The target is the ribonuclease VapC from Chloroflexota.

Target sequence: MPNGTPQILVDASYLVALGYPRDRNHEKAKAFTATHETGLLIPDVVLVEAIYNLQRLGGTAAMVRFSNLLAAQTPQFVALSVVDFARAVALMDRYRDAELDFVDCCLTALAERLNITHICTFDRRDFAMIRPLHAEYFDLLP

Starting antibody Fv, with heavy (HC) and light (LC) chains each numbered sequentially: VH: EVQLQQSGAELVKPGASVKLSCTASGFTITRVQIHWVKQRPEQGLEWIGRIITADGDTKYDPKFQGKATITADTSSNSAYLQLSSLTSEDTAVYYCSRIQELIGRSYWGQGTLVTVSA VL: DIQMTQSPSSLSASLGGKVTITCKASQDVDLVLAWYQHKPGKGPRLLIHYSSLLVPGIPSRFSGSGSGRDYSFSISNLEPEDIATYYCLQNYGELTFGGGTKLEIK

Predicted complex (target, then binder):
Amino acid sequence: MPNGTPQILVDASYLVALGYPRDRNHEKAKAFTATHETGLLIPDVVLVEAIYNLQRLGGTAAMVRFSNLLAAQTPQFVALSVVDFARAVALMDRYRDAELDFVDCCLTALAERLNITHICTFDRRDFAMIRPLHAEYFDLLP
Amino acid sequence: EVQLQQSGAELVKPGASVKLSCTASGFTITRVQIHWVKQRPEQGLEWIGRIITADGDTKYDPKFQGKATITADTSSNSAYLQLSSLTSEDTAVYYCSRIQELIGRSYWGQGTLVTVSA
Amino acid sequence: DIQMTQSPSSLSASLGGKVTITCKASQDVDLVLAWYQHKPGKGPRLLIHYSSLLVPGIPSRFSGSGSGRDYSFSISNLEPEDIATYYCLQNYGELTFGGGTKLEIK
């Protein structure tokens, strides 16, 4: 029996698409999650950004709905370590001309440490420019 | 497509044990919750318990403590419900289920009839 | 443990009519409550999740509402295929079903 669904890190744009019905990618995010949910890993820094954005887009009701539905699932969270933070700082400096945000750099650092090459994102431009240490480029999904 | 396929009907004697299976296709069972639910005639649906397959953690409704044992085997992509010390009260249809709350979907096996008869 | 009290246990209604079923939880379940249709020989079918969100493919004549401990479910414009038993299910904690409501159509 083949072991496991491939591990996929998600960014905030993907989570916002899931949690906000008026997001243009809402249906696409739901369809992908239906068959790939068990492989999704949610970095803690990404979760914070996603929930902040959901509150801005749909108020407390949107934030609470997403949080309740996620908590009812058995989500896989992954925590940022001090080593990941140090690597993210280096990435922010390396890509300073592109002005990549802190959370994208944290996600890249986590991907390098966990040896993950698949990213769920709707911000393809940001991740397309990144050349991580463990692979030539990220495989962007969906 | 995501499916849960359950084992066939069982006819068993009081006092015996039975083990029911639930095999997933369209996803791997490695990091999910699988629930087991009982349906007796003229009674409602009853939650028996669930397993979190990532670490094997189980919880049971108190009514099924000591009666039911839920396990999973990732190599066969299956979850199991074992019922022990069977009585006529265990005659029921048993369902396995996976619920995706975040996207508003749920998946149920077709059900397995267990008949306990002397 | 969260207890769900569903009312009524049975209903009889006319085609084209409307019925309403209620569930009361023993504690707040924060909208993490679903409504299921169950017919003999088939697995339960999810109709509504998160109290009021209609599942894709389910007709809009099914609806749900409520918050906290008190939830309701309605079927309007009743059709013969709506003959079934209906259950609420909370997943705020470990799953708990309501007692069910058998719907008959005259």

All structures and outcomes here are a model's predictions, plausible but not checked by experiment.

The first step combines HC V32L in CDR-H1 with HC I52N in CDR-H2, and predicted binding is improved. HC Val32 only grazes the target's Thr38, whereas the longer leucine packs against it. HC position 52 stays at the fringe of target Thr74, and HC Ile99 loses a backbone hydrogen bond to target Gln73. The leucine's reach is a plausible source of the gain, though the two effects cannot be separated. Both substitutions are carried forward.

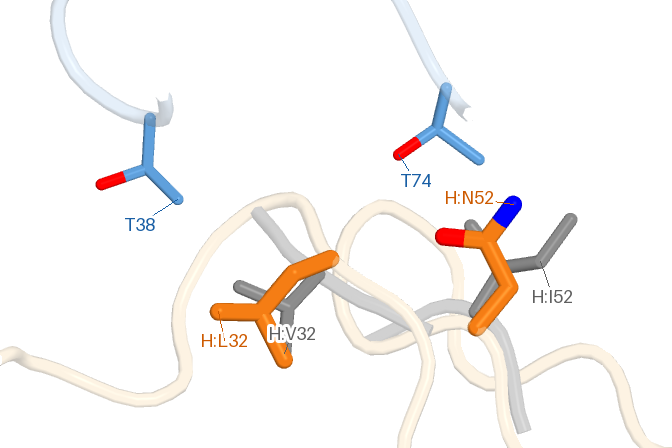
HC V32L and I52N beside target Thr38 and Thr74, with old side chains in gray, new ones in orange and target residues in blue. Dashes in these pictures mark polar contacts in a single prediction; the discussion ignores those that don't recur across predictions.

With HC L102R and Y107F, both in CDR-H3, the antibody is far less likely to bind, by the model. HC Leu102 lies against the target's Phe66, Leu69 and Leu70, while HC Tyr107 only brushes target Ala34. The variant has no reliable placement on the target. A charged arginine on that hydrophobic patch is the likelier problem, but neither substitution is tested alone. Both are dropped.

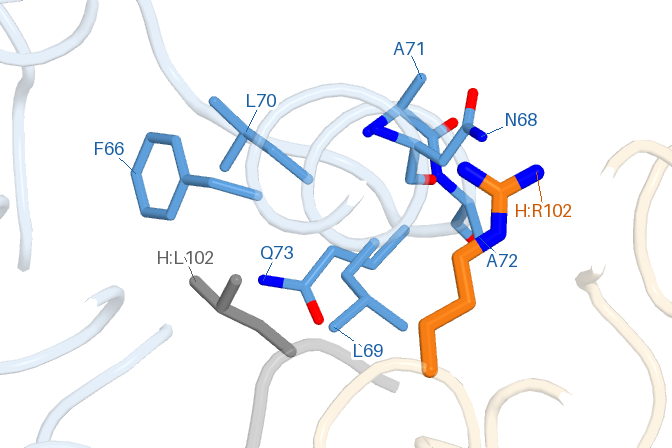
HC L102R laid onto the earlier design's pose, near target Phe66, Leu69 and Leu70.

HC R31H, in CDR-H1, improves predicted binding. Like the arginine, histidine packs and hydrogen-bonds with the target's Gln76, and its backbone bonds to target Thr74. Elsewhere, HC Glu101 takes over from HC Leu102 in packing on target Leu69. The nearly unchanged contacts do not explain the gain, although a compact polar side chain may be easier to hold in place than a long, flexible one. This becomes the best design so far.

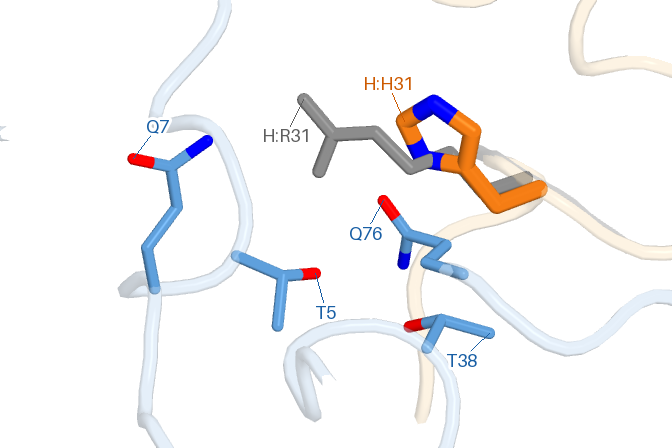
HC R31H with target Thr5, Thr38 and Gln76.

The next step, HC H31N, leaves predicted binding about the same. Asparagine gives up the hydrogen bond to the target's Gln76 but still packs there, and it bonds instead to the backbone of target Gly4 and Thr38. The site appears to offer a compact polar residue alternative partners. HC His31 stays.

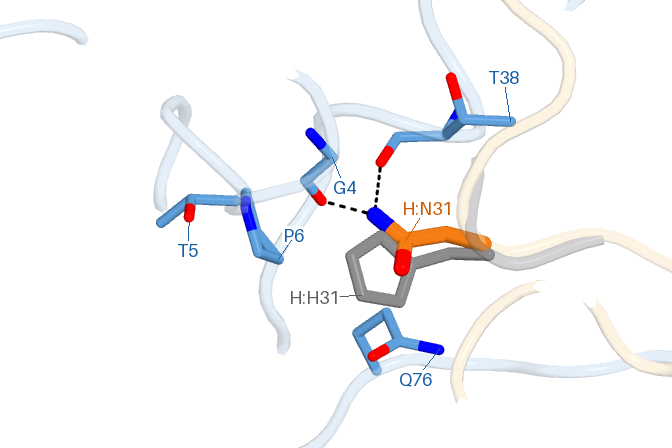
HC H31N with target Gly4, Thr38 and Gln76.

Predicted binding is sharply reduced by HC H31A. Alanine still touches the target's Gln76, but it cannot form a side-chain hydrogen bond, and the backbone bond to target Thr74 also disappears. Arginine, histidine and asparagine all make polar contacts here, which suggests that packing alone is not enough. The histidine is retained.

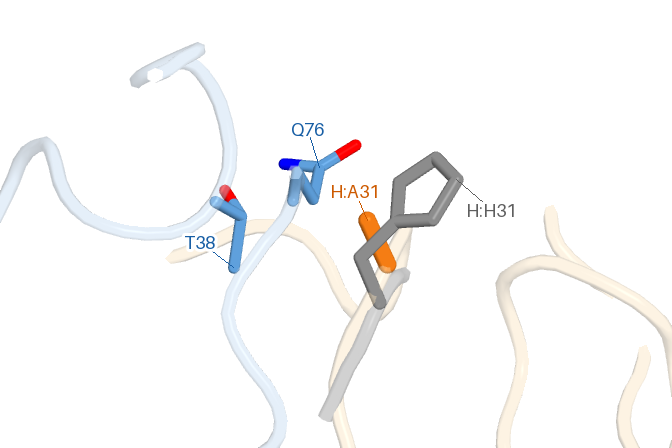
HC H31A with target Thr38 and Gln76.

LC D30R, in CDR-L1, makes no appreciable difference to predicted binding. Aspartate and arginine both hydrogen-bond to the target's Asn68 through their backbone. A contact that does not use the side chain would explain why even a charge reversal is tolerated. The best design so far keeps LC Asp30.

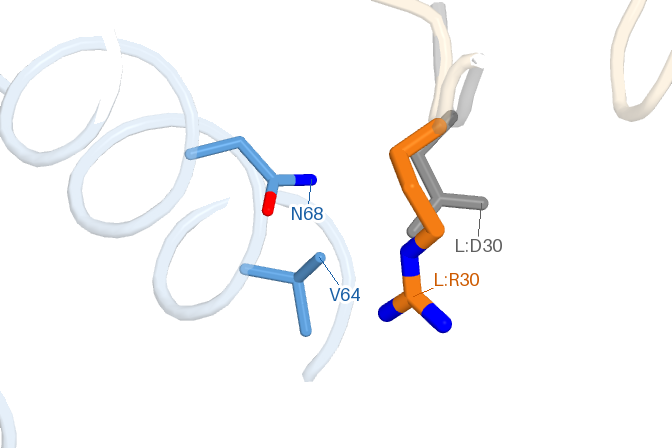
LC D30R with target Val64 and Asn68.

In the same loop, LC V32F makes the antibody less likely to bind, by the model. The valine packs on the target's Asn68, and phenylalanine extends that contact to target Ala72. However, LC Asp30 loses its backbone bond to target Asn68, and HC Gln33 comes off target Thr74. Despite added packing elsewhere, the bulky ring seems to disturb the surrounding fit, and it is not adopted.

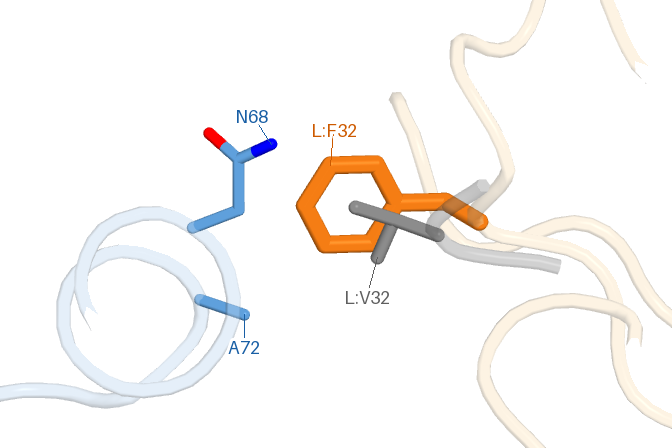
LC V32F with target Asn68 and Ala72.

Under LC Y50W, in CDR-L2, predicted binding falls steeply. The tyrosine rests on Arg65 and Leu69 of a target helix. Tryptophan keeps both and also reaches target Pro21, but the antibody shifts: HC His31 loses its hold on target Gln76, and HC Leu32 leaves target Thr38. Accommodating the larger ring apparently comes at the expense of CDR-H1, so LC Tyr50 remains.

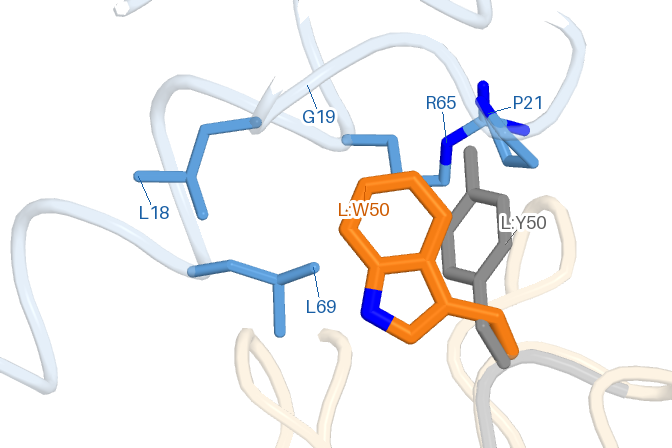
LC Y50W with target Pro21, Arg65 and Leu69, the old binder laid onto the new pose.

Pairing HC E101F with HC I103V in CDR-H3 greatly reduces predicted binding. HC Glu101 packs on the target's Leu69 and Ala72 and makes a backbone bond to its Gln73, while phenylalanine keeps only the Leu69 contact. Valine touches the same target residues as HC Ile103, namely Lys30, Thr33 and Ala34. The antibody also moves, and CDR-H1 loses contacts with target Thr38 and Thr74. The phenylalanine looks more disruptive, but the pair cannot be disentangled, and neither is kept.

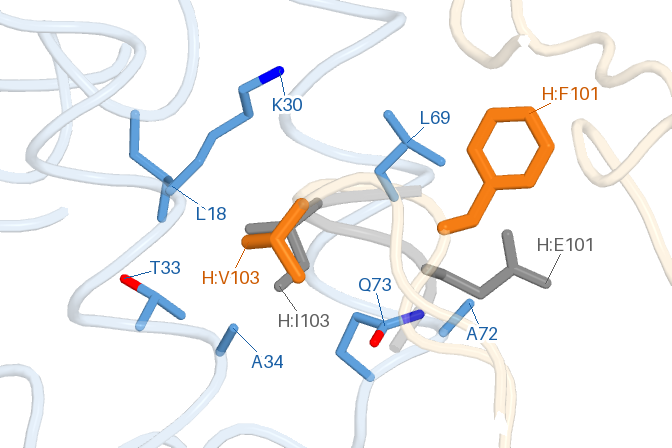
HC E101F and I103V with target Lys30, Thr33, Ala34, Leu69, Ala72 and Gln73.

HC I103D leaves the antibody much less likely to bind, by the model. Isoleucine covers a helical surface formed by the target's Lys30, Thr33 and Ala34, and with aspartate no dependable bound arrangement emerges. The nearby lysine might seem to invite an acid, but the site probably depends on nonpolar contact with its carbon chain and the neighboring methyl groups. The isoleucine stays.

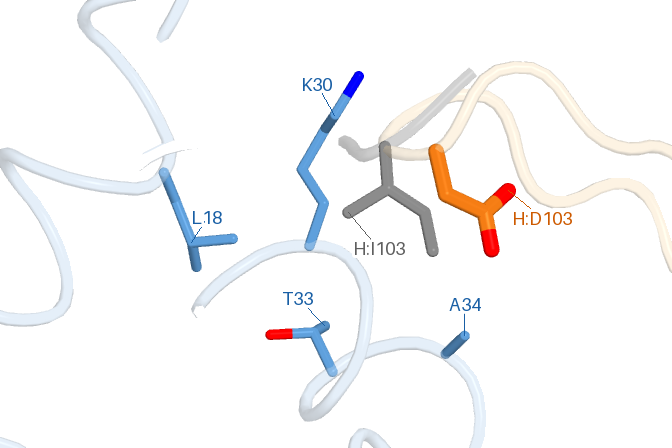
HC I103D laid onto the earlier design's pose, near target Lys30, Thr33 and Ala34.

Also in CDR-H3, HC Q100H reduces predicted binding. The glutamine hydrogen-bonds to the target's Glu37 and to the backbone of its Thr33 and Ala34. Histidine keeps Glu37 but trades the others for target Gln73, while HC Glu101 and HC Leu102 lose their backbone bonds to that residue. The flexible amide seems better at tying the loop to the helix, and it remains in place.

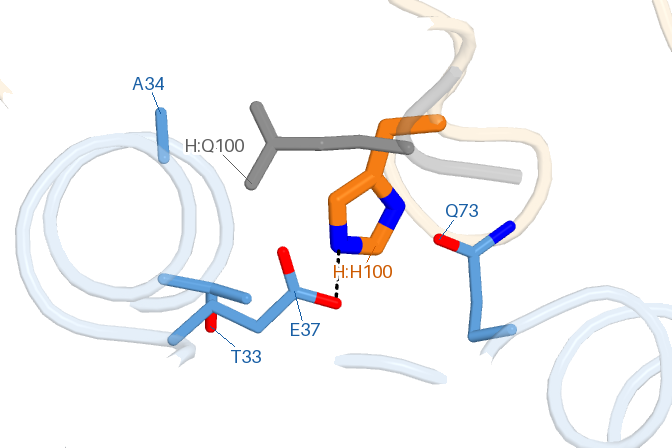
HC Q100H with target Thr33, Ala34, Glu37 and Gln73.

When HC I103Q is combined with LC Y50E, predicted binding is severely reduced. The model cannot place this variant with any confidence. Polar side chains replace both the isoleucine on target Lys30, Thr33 and Ala34 and the tyrosine ring on target Arg65 and Leu69. Either loss of packing could be responsible, and both substitutions are discarded.

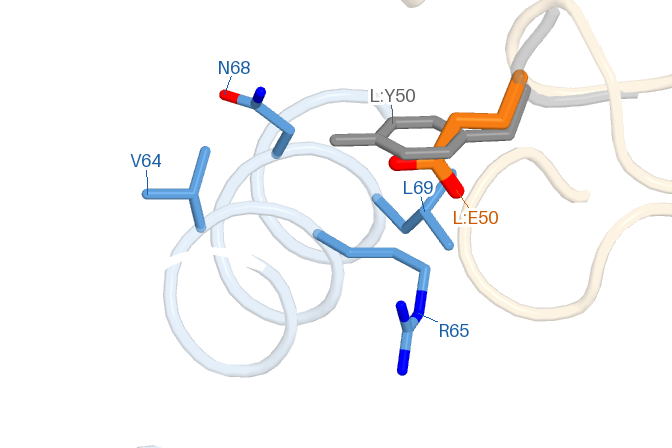
LC Y50E laid onto the earlier design's pose, near target Arg65, Asn68 and Leu69.

Predicted binding is essentially unchanged by HC L102V. In the best design so far, the leucine packs on the target's Phe66. Valine packs instead on target Leu69, Leu70 and Gln73, and it preserves the backbone bond to Gln73. This patch seems to accept either aliphatic side chain. With no clear gain, HC Leu102 is retained.

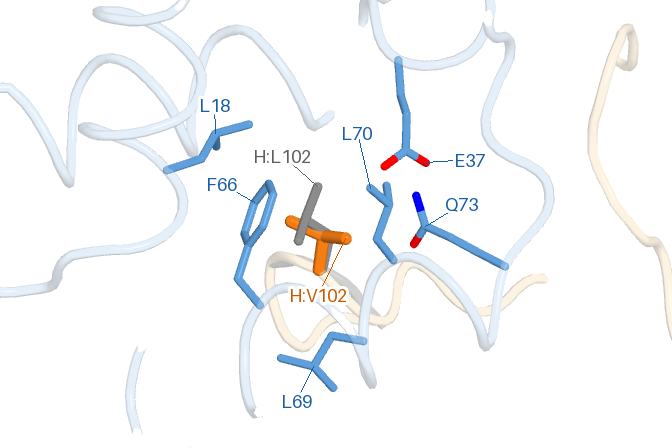
HC L102V with target Phe66, Leu69, Leu70 and Gln73.

LC Y50P makes binding far less likely, by the model. Proline still touches the target's Arg65 and Leu69, but HC His31 and HC Gln33 lose their contacts with target Thr74. Proline offers much less surface than tyrosine and constrains the backbone, which may alter how the whole Fv sits. Since tryptophan also fares poorly, the site appears sensitive to size and shape. The tyrosine is kept.

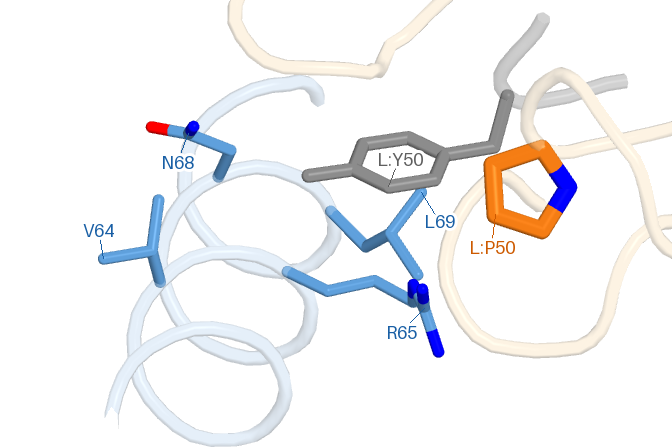
LC Y50P with target Arg65, Asn68 and Leu69.

Together, HC Y107H and LC Y50R cause a large drop in predicted binding. No credible complex is found for the variant. HC Tyr107 has only a glancing contact with target Ala34, whereas the LC substitution removes a packed ring and would set a positive charge beside target Arg65. That makes the arginine the stronger suspect, though it is not isolated. Neither is carried forward.

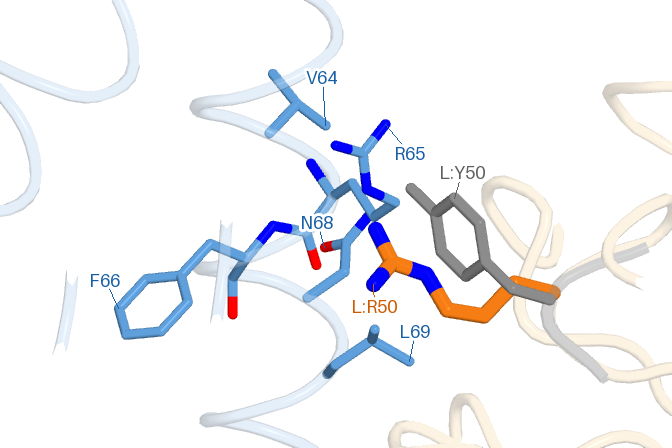
LC Y50R laid onto the earlier design's pose, near target Arg65, Asn68 and Leu69.

With HC N52L and HC R105D, predicted binding is much reduced. HC position 52 remains marginal to target Thr74. In CDR-H3, HC Arg105 packs on target Ala34, but the short aspartate makes no lasting contact. Backbone-mediated bonds from HC His31 to target Thr74 and from HC Gln100 to target Thr33 also vanish. Losing the arginine's reach may loosen the loop, although the leucine could contribute. Both are set aside.

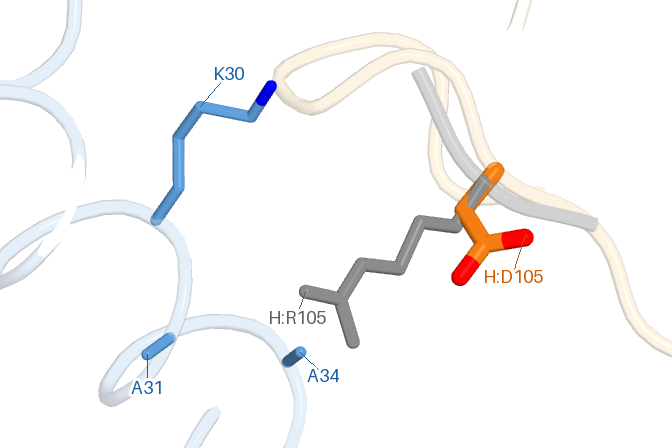
HC R105D with target Lys30, Ala31 and Ala34.

Combining LC D30R with LC L53E in CDR-L2 improves predicted binding. LC Arg30 keeps the backbone bond to target Asn68. LC Leu53 hardly meets the target's Arg65, but glutamate forms a salt bridge with it. LC His49 also gains packing on target Leu69, while LC Val32 leaves target Asn68. Because LC D30R alone makes little difference, the new charge pair is the probable source of the gain. Both substitutions are kept.

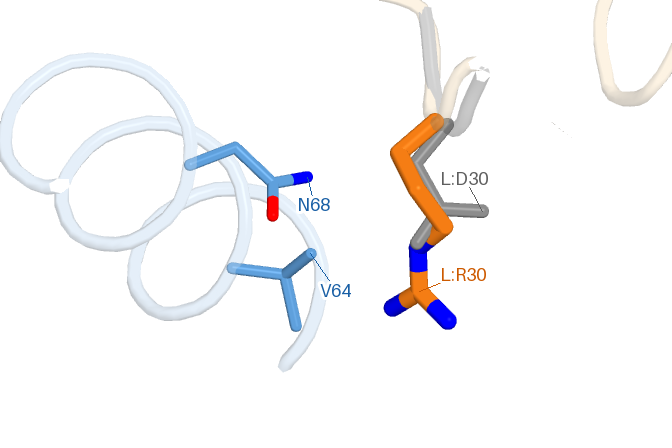
LC D30R, from the paired substitution, with target Val64 and Asn68.

The best design overall carries HC R31H, V32L and I52N with LC D30R and L53E. By the model, it is far more likely to bind than the starting antibody, and its interface is predicted with confidence.

Final sequence: VH: EVQLQQSGAELVKPGASVKLSCTASGFTITHLQIHWVKQRPEQGLEWIGRINTADGDTKYDPKFQGKATITADTSSNSAYLQLSSLTSEDTAVYYCSRIQELIGRSYWGQGTLVTVSA VL: DIQMTQSPSSLSASLGGKVTITCKASQDVRLVLAWYQHKPGKGPRLLIHYSSELVPGIPSRFSGSGSGRDYSFSISNLEPEDIATYYCLQNYGELTFGGGTKLEIK

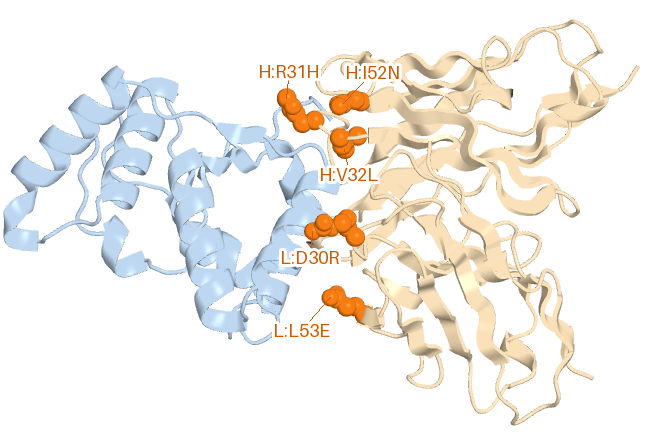
The whole final complex, with the target in pale blue, the antibody in pale orange and side chains that differ from the start as orange spheres.

For this target, the predictions favor a CDR-H3 that bridges two helices. On one, HC Ile103 provides nonpolar packing against target Lys30, Thr33 and Ala34, supported by HC Gln100's hydrogen bonds, HC Arg105's packing and a salt bridge from HC Arg98 to target Glu37. On the other, the patch around target Phe66 and Leu69 suits leucine or valine at HC 102, with the backbone of HC 101 and 102 bonded to target Gln73. Near target Gln76, HC 31 does best as a compact hydrogen-bonding residue, histidine or asparagine, and leucine at HC 32 reaches target Thr38. Around target Arg65, the model favors tyrosine at LC 50 for packing and glutamate at LC 53 for charge pairing, while LC 30 tolerates either charge.

The clearest things to avoid are aspartate at HC 103, alanine at HC 31, histidine at HC 100, phenylalanine at LC 32, and tryptophan or proline at LC 50. Charged residues at HC 102 or LC 50, phenylalanine at HC 101 and aspartate at HC 105 are also suspect, though they appear only in pairs. Extra local contact from a larger ring is not expected to help when it costs established contacts elsewhere.